# Mutants of a minibinder against a BadM/Rrf2 family regulator

The target was a BadM/Rrf2 family transcriptional regulator from Bacillota, possibly a single domain of it.

Target sequence: MLITKETDYALRILRSLADAGNTKTPIKEICDKELLPQQFVYKIAKKLAKAGIIELSRGVGGGCRLICDLHDISLLTLIAIMDADRPISACMQTNYHCPWREKYRQVCLVHTHLSHLQKEINEKLHSYSLYTILFDTHI

Starting minibinder: HMSKEEKIALLRRILRKLRRKYRRLKRRVKKLVKAGKAGSKEVFYLLAMAFVTRQEINDHQHLLDSQ

Predicted complex (target, then binder):
């Protein structure tokens, strides 16, 4: 759930590419403008390209170009593409083993309420397009 | 009101349905990507739904483990 470093960097990369008017932008230029490490920018650009959000060109003179409509991508979708297993509580993570549940074999109300909260957060994350997050000034 | 055995059976049934739904969502995404639609609005929606379904699986698995 939490906005990870990878998700935050992805937003910054997409902001830079949208500002470029869909022209090809060298990786170094994105790194300089957004103040990001080049290895991380390239890693995240590969995930974005696999998802069909950007075109990534290799080699000398390579770079990135936005190839989709940011109105069509929700913040929740971007989080899903970055493959973040970061719910609001560790007890909700994949393959979490709770000694308390194993010992007492009872429903944990903490887990129950945090699971409901997570569902509400997911609905909110899905309600925001990337266009809104990056460019909508109506707050 | 439900016995322990009835709760376990219910949770296992729910998990089977959720895991089938997750696999269907992933297959639909794969099919659309093969058809050249990786950057489409439909694929983006399906990715979000698969992500939510995986979390639902985790939640129900935790409940089953508590039995």
């Amino acid at each position: 759930m939490l906005i990870t470093k990878e998700t935050d960097y992805a937003l910054r990369i997409l902001r830079s590419l949208a500002d470029a008017g869909n022209t090809k932008t060298p990786i170094k230029e994105i790194c300089d403008k957004e103040l990001l490490p080049q290895q991380f920018v390239y890693k995240i650009a590969k995930k974005l390209a696999k998802a069909g959000i950007i075109e990534l060109s290799r080699g000398v003179g390579g770079g990135c170009r936005l190839i989709c409509d940011l109105h069509d991508i929700s913040l929740l979708t971007l989080i899903a593409i970055m493959d973040a297993d970061r719910p609001i509580s560790a007890c909700m993570q994949t393959n979490y083993h709770c000694p308390w549940r194993e010992k007492y074999r009872q429903v944990c109300l903490v887990h129950t309420h945090l699971s409901h909260l997570q569902k509400e957060i997911n609905e909110k994350l899905h309600s925001y397009s990337l266009y809104t997050i990056l460019f909508d000034t109506h707050i | 009101h439900m016995s322990k055995e009835e709760k376990i059976a219910l949770l296992r049934r729910i998990l089977r349905k959720l895991r089938r739904k997750y696999r269907r969502l992933k297959r639909r995404v794969k099919k659309l990507v093969k058809a050249g639609k990786a950057g489409s609005k439909e694929v983006f929606y399906l990715l979000a739904m698969a992500f939510v379904t995986r979390q639902e699986i985790n939640d129900h698995q935790h409940l089953l483990d508590s039995q």

Every statement about binding rests on computation, with structures and outcomes both predicted rather than measured.

## 1. K41L/Q55A/N58D

Predicted affinity fell sharply relative to the starting design, which remained the reference. All three mutations lay on the binder's second helix, where Lys41 had touched target Asp72, and Gln55 and Asn58 had hydrogen-bonded to target Asn122 and Thr94. The mutant could not be placed reliably, perhaps because it gave up several polar partners at once.

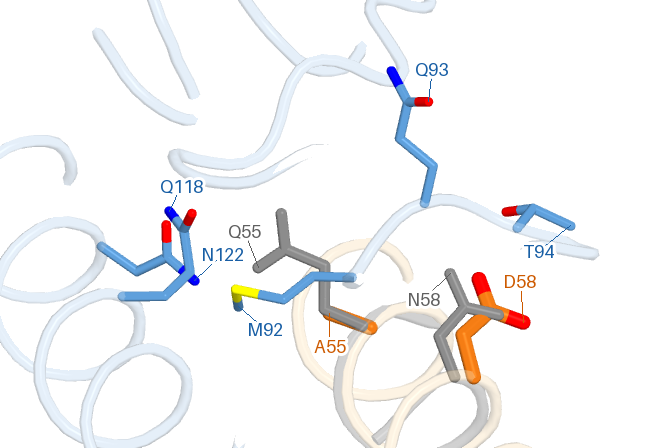
N58D and Q55A overlaid on the reference pose near target Thr94, Gln118 and Asn122, with old side chains gray, new ones orange and target residues blue. The close-ups each come from a single predicted structure, whose polar contacts are dashed; the text goes by what most predictions agree on, which may be fewer bonds.

## 2. F44Q/R54H

The predicted effect was strongly negative, and no dependable pose emerged. Binder Phe44 had nestled against target Ile53, Cys68, Asp72, Ile73 and Thr77, whereas Arg54 had no stable partner. Placing a polar amide in that largely nonpolar patch was the likelier cause.

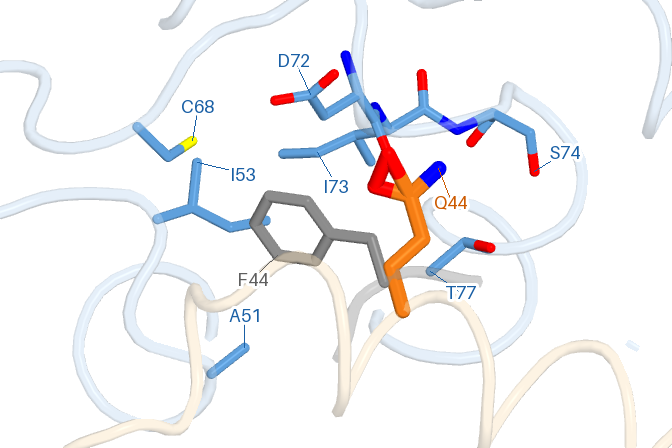
F44Q beside target Ile53, Cys68, Ile73 and Thr77.

## 3. F51E/H62Y/S66E

This mutant was expected to hurt binding. Replacing binder Phe51 with glutamate kept the contact with target Ala80 but lost Leu76. Tyr62 and Glu66 both reached target Cys108, and binder Arg54 gained a salt bridge to target Asp85. These gains may not have offset a charge on a hydrophobic surface and the loss of Ser66's backbone hydrogen bond to target Gln106.

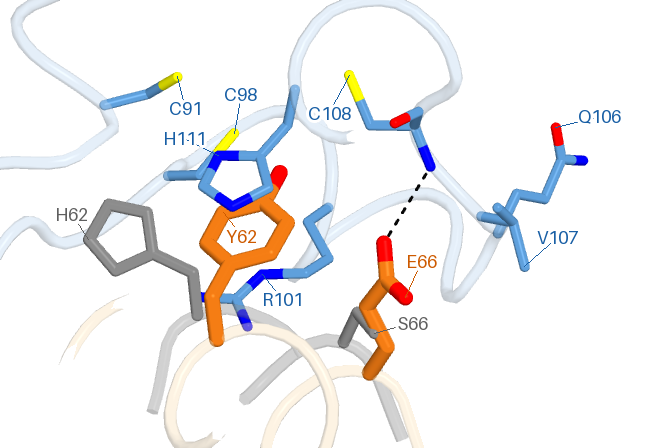
H62Y and S66E near target Arg101, Val107, Cys108 and His111.

## 4. G39H/L63W/S66W

A large drop in predicted affinity followed. In the binder's loop, His39 met target Gly52 and Ile67. Trp63 exchanged leucine's contact with target Val107 for a hydrogen bond to His111. Trp66 lay against target His97, Arg101 and Glu102 without the bond to Gln106, and binder His62 lost target Arg101. Two bulky rings may have crowded this end of the helix.

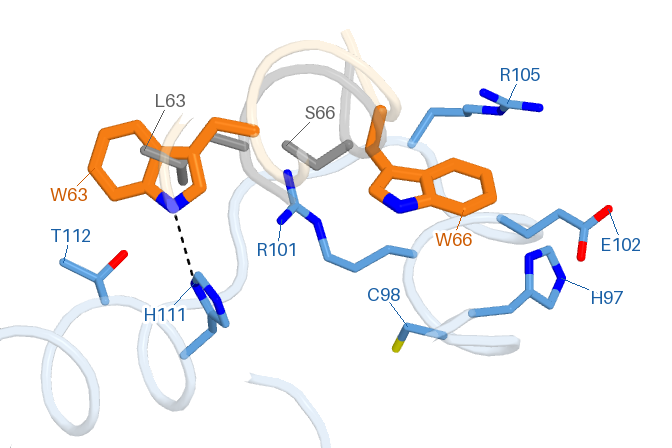
L63W and S66W near target His97, Arg101, Glu102 and His111.

## 5. Q55E/L63M

The pair was expected to hurt considerably, and its position on the target was uncertain. Binder Gln55 had contacted target Gln118 and Asn122, and Leu63 had rested on target Val107. Glutamate keeps glutamine's shape but is charged and cannot donate a side-chain hydrogen bond, which may have mattered.

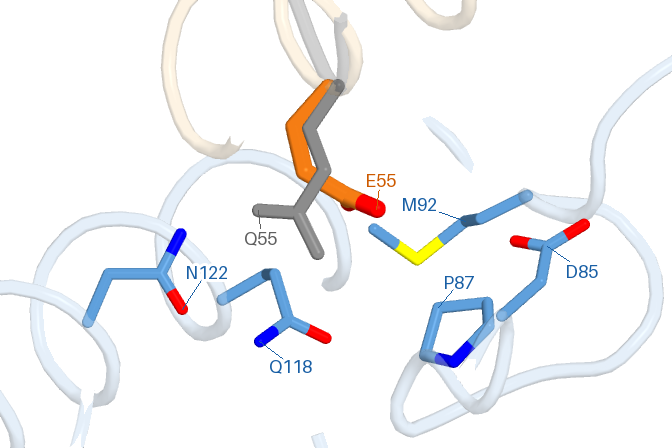
Q55E overlaid on the reference pose near target Gln118 and Asn122.

## 6. K41E/F44Y/Q55F

Predicted affinity fell steeply, with no credible pose to inspect. Judging from the reference, the binder now put a negative charge beside target Asp72, a hydroxyl near target Ile53, and a nonpolar ring where Gln55 had bonded to target Asn122. Any of these could have contributed.

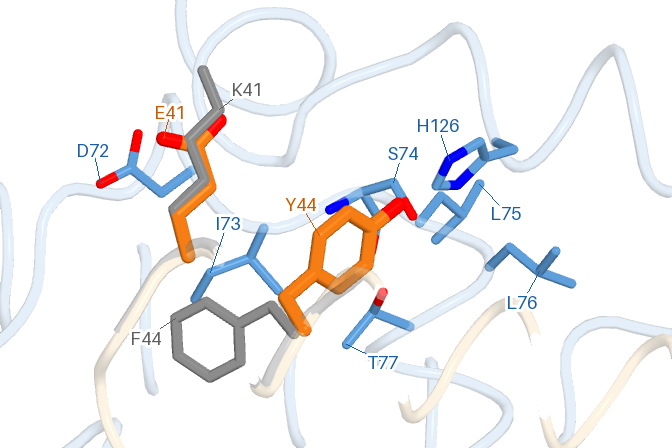
K41E and F44Y overlaid on the reference pose near target Asp72, Ile73 and Thr77.

## 7. G39S/D59H/S66Q

The predicted effect was again strongly negative. Binder Gly39 had only grazed the target, Asp59 had hydrogen-bonded to target Ser115, and Ser66 had met target Arg101 and Gln106. Without a reliable model of the complex, the cause remained unclear.

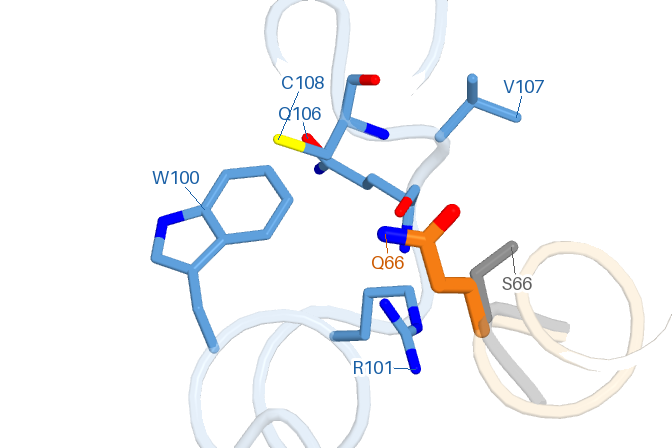
S66Q overlaid on the reference pose near target Arg101 and Gln106.

## 8. F44Y/Q55M

These mutations lowered predicted affinity substantially. Binder Tyr44 gained hydrogen bonds to the backbone of target Ala51 and Gly52 but lost Cys68 and Asp72. Met55 still touched target Gln118 but lacked the bond to Asn122. The new polar contacts apparently did not compensate.

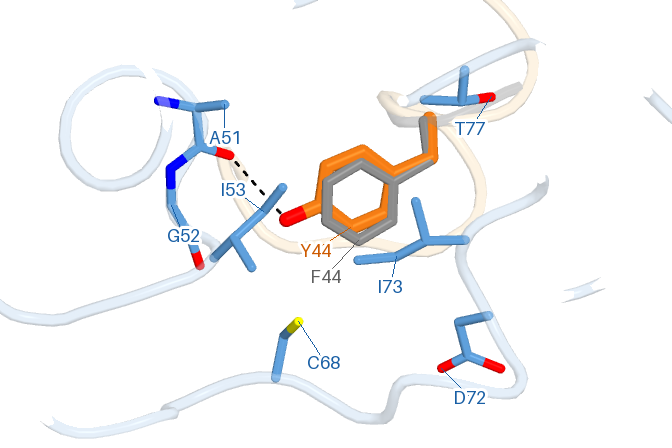
F44Y among target Ala51, Gly52, Ile53 and Thr77.

## 9. A38H/F44T/F51M

The mutant was expected to hurt binding severely, and it yielded no trustworthy pose. Binder Ala38 had merely brushed the target from the loop. Removing both Phe44 and Phe51 probably mattered more, since they had covered the target's nonpolar surface from Ile53 to Leu76 and Ala80.

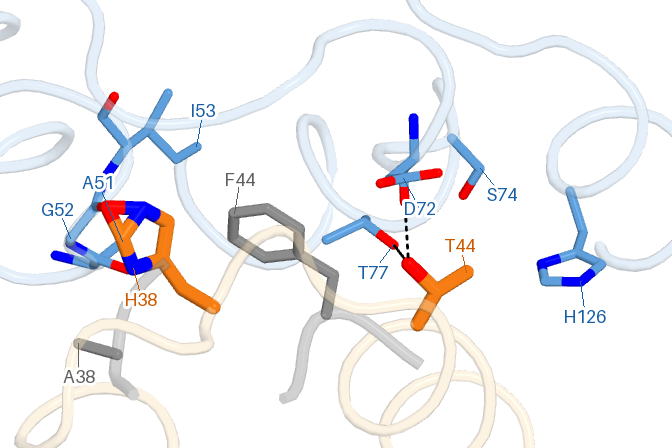
A38H and F44T near target Ala51, Gly52, Ile53 and Thr77.

## 10. F44E/V52A/Q67G

Predicted affinity fell. Binder Val52 and Gln67 had made only marginal contacts. Glu44 left target Ile53 and Cys68 and hydrogen-bonded to Ser74 and Thr77. The binder shifted, gaining contacts with target Ala51 but losing Asp72, Leu76 and Ile81. This alternative fit may have softened the loss of the ring.

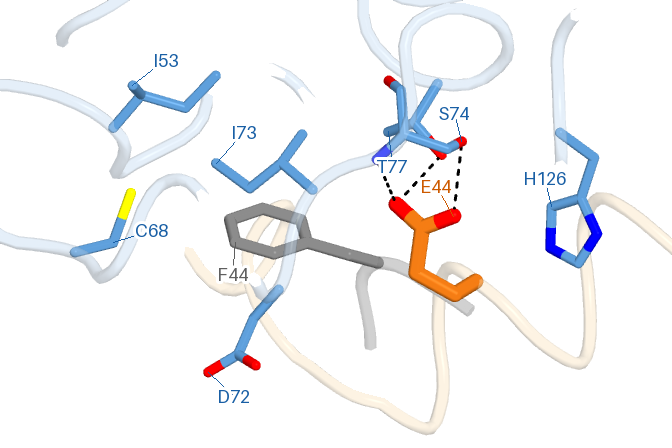
F44E near target Ile73, Ser74 and Thr77.

## 11. F44V/A48L/L63Y

The predicted effect was large and negative, and the binder's placement was unresolved. Valine, although hydrophobic, was probably too short to replace binder Phe44. The larger Leu48 and Tyr63 may also have fitted poorly against target Leu76 and Val107, respectively.

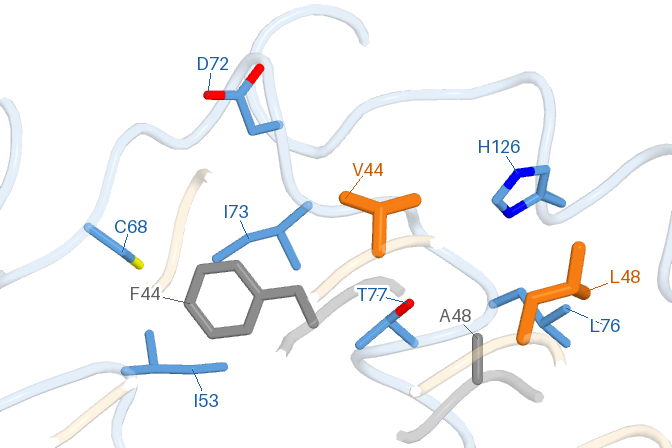
F44V and A48L near target Ile53, Ile73, Leu76 and Thr77.

## 12. Q55E/D59E

Predicted affinity dropped markedly, with no convincing pose. Both mutations altered binder residues that had formed hydrogen bonds, to target Asn122 and Ser115. Q55E had also featured in mutant 5, which cast suspicion on it without isolating its effect.

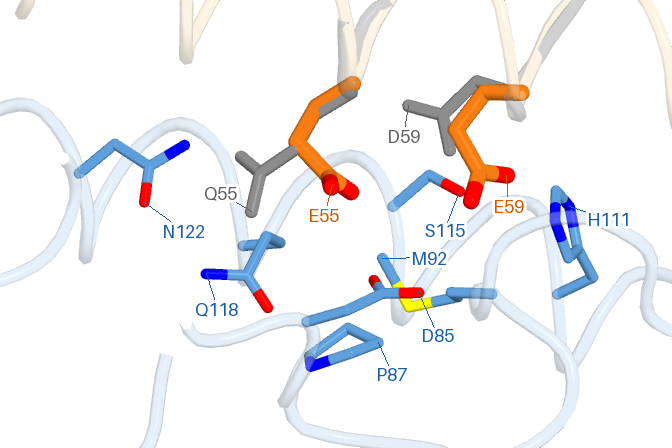
Q55E and D59E overlaid on the reference pose near target Ser115, Gln118 and Asn122.

## 13. K41F/L63Y

This combination was expected to hurt greatly. Aromatic rings replaced the binder's positive charge beside target Asp72 and its leucine against target Val107. Lost charge pairing or excess bulk was plausible, but the complex was too uncertain to distinguish them.

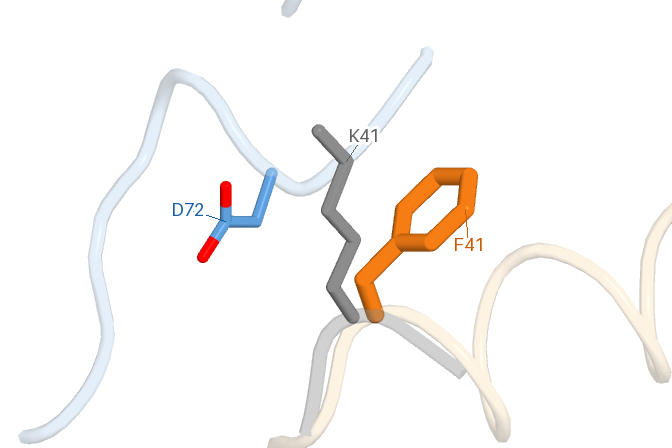
K41F overlaid on the reference pose beside target Asp72.

## 14. R54K/D59Y/D65E

Predicted affinity rose, and this mutant became the reference. Binder Tyr59 traded aspartate's hydrogen bond to target Ser115 for packing against His111 and Ser115. Glu65, one carbon longer than aspartate, turned a glancing contact with target Arg101 into a salt bridge. Lys54 grazed target Thr94, and binder Met49 gained target His126. The ring and salt bridge were plausible contributors, though neither was tested alone.

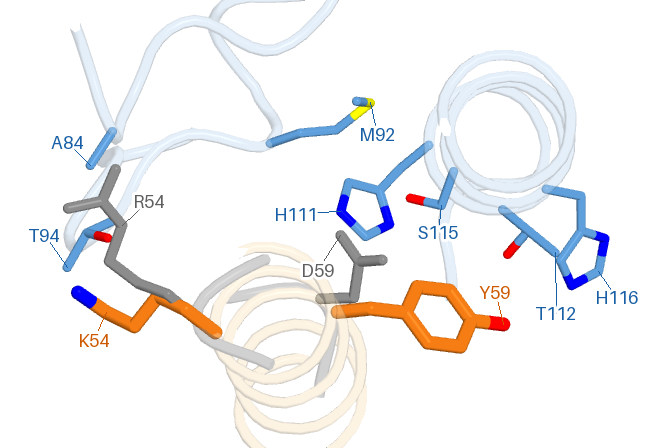
R54K and D59Y near target Thr94, His111 and Ser115.

## 15. N58M/S66L

Against the new reference, the predicted effect was strongly negative, so the pair was discarded. Binder Met58 still touched target Thr94 but lost the hydrogen bond. Leu66 added packing against target Gln106, while binder Glu65 lost its salt bridge to target Arg101. Nonpolar contact seemed a poor exchange for these polar interactions.

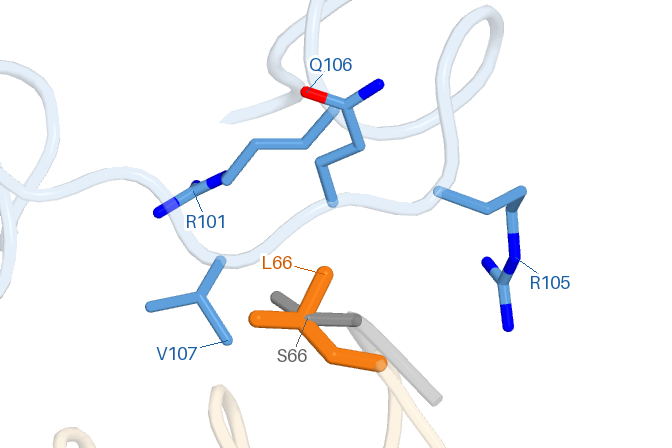
S66L near target Arg101, Gln106 and Val107.

## 16. K7I/H62F

The mutant was expected to help and was carried forward. Position 7, on the binder's first helix, had no lasting target contact before or after. Binder Phe62 gave up histidine's hydrogen bond to target Arg101, kept packing against Arg101 and His111, and added Cys98. Elsewhere, binder Leu47 gained target Thr77, while Met49 and Ser66 lost target His126 and Val107, respectively. Better nonpolar packing at position 62 was a likely explanation, although K7I could not be excluded.

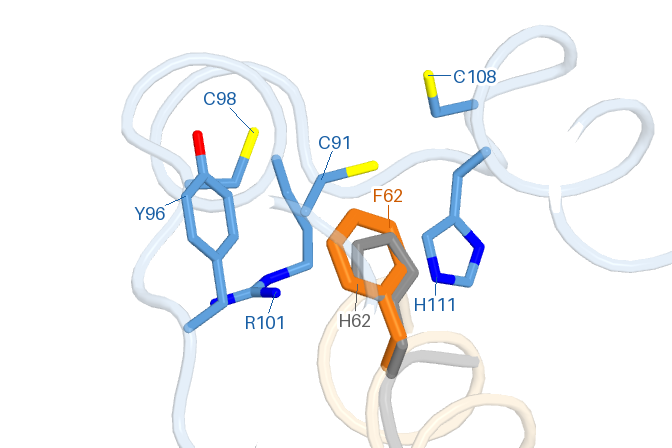
H62F among target Cys98, Arg101 and His111.

## Final design and target preferences

The best design carried K7I/R54K/D59Y/H62F/D65E, with a confidently modelled interface and higher predicted affinity than the start.

Final minibinder: HMSKEEIIALLRRILRKLRRKYRRLKRRVKKLVKAGKAGSKEVFYLLAMAFVTKQEINYHQFLLESQ

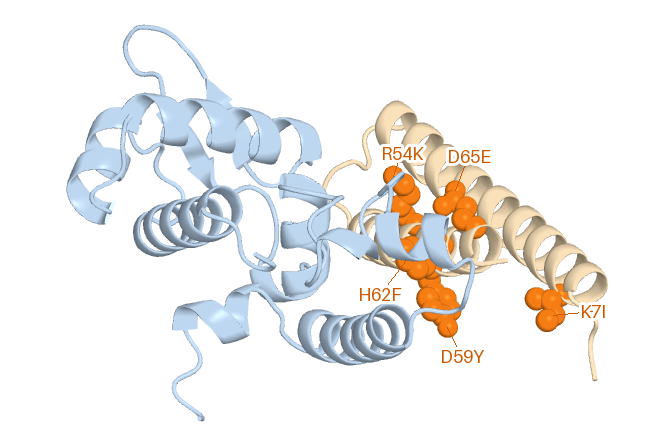
The final complex, with the target pale blue, the binder pale orange and side chains that differ from the start as orange spheres.

Because mutations always came in groups, preferences at single positions remained inferences. The predictions favored a hydrophobic face on the binder's second helix: Phe44 against target Ile53, Cys68 and Ile73, with Leu47, Ala48 and Phe51 covering target Leu76, Thr77, Ala80 and Ile81. Lys41 supplied a positive charge beside target Asp72, and the neutral amides Gln55 and Asn58 bonded to target Asn122 and Thr94. Further along, the favored design placed the aromatic Tyr59 and Phe62 around target His111, the acidic Glu65 against target Arg101, and the small Ser66 at target Gln106.

The predictions argued against replacing Phe44, even with tyrosine, or Phe51, removing the charge at binder position 41 or the amides at 55 and 58, and enlarging Leu63 or Ser66.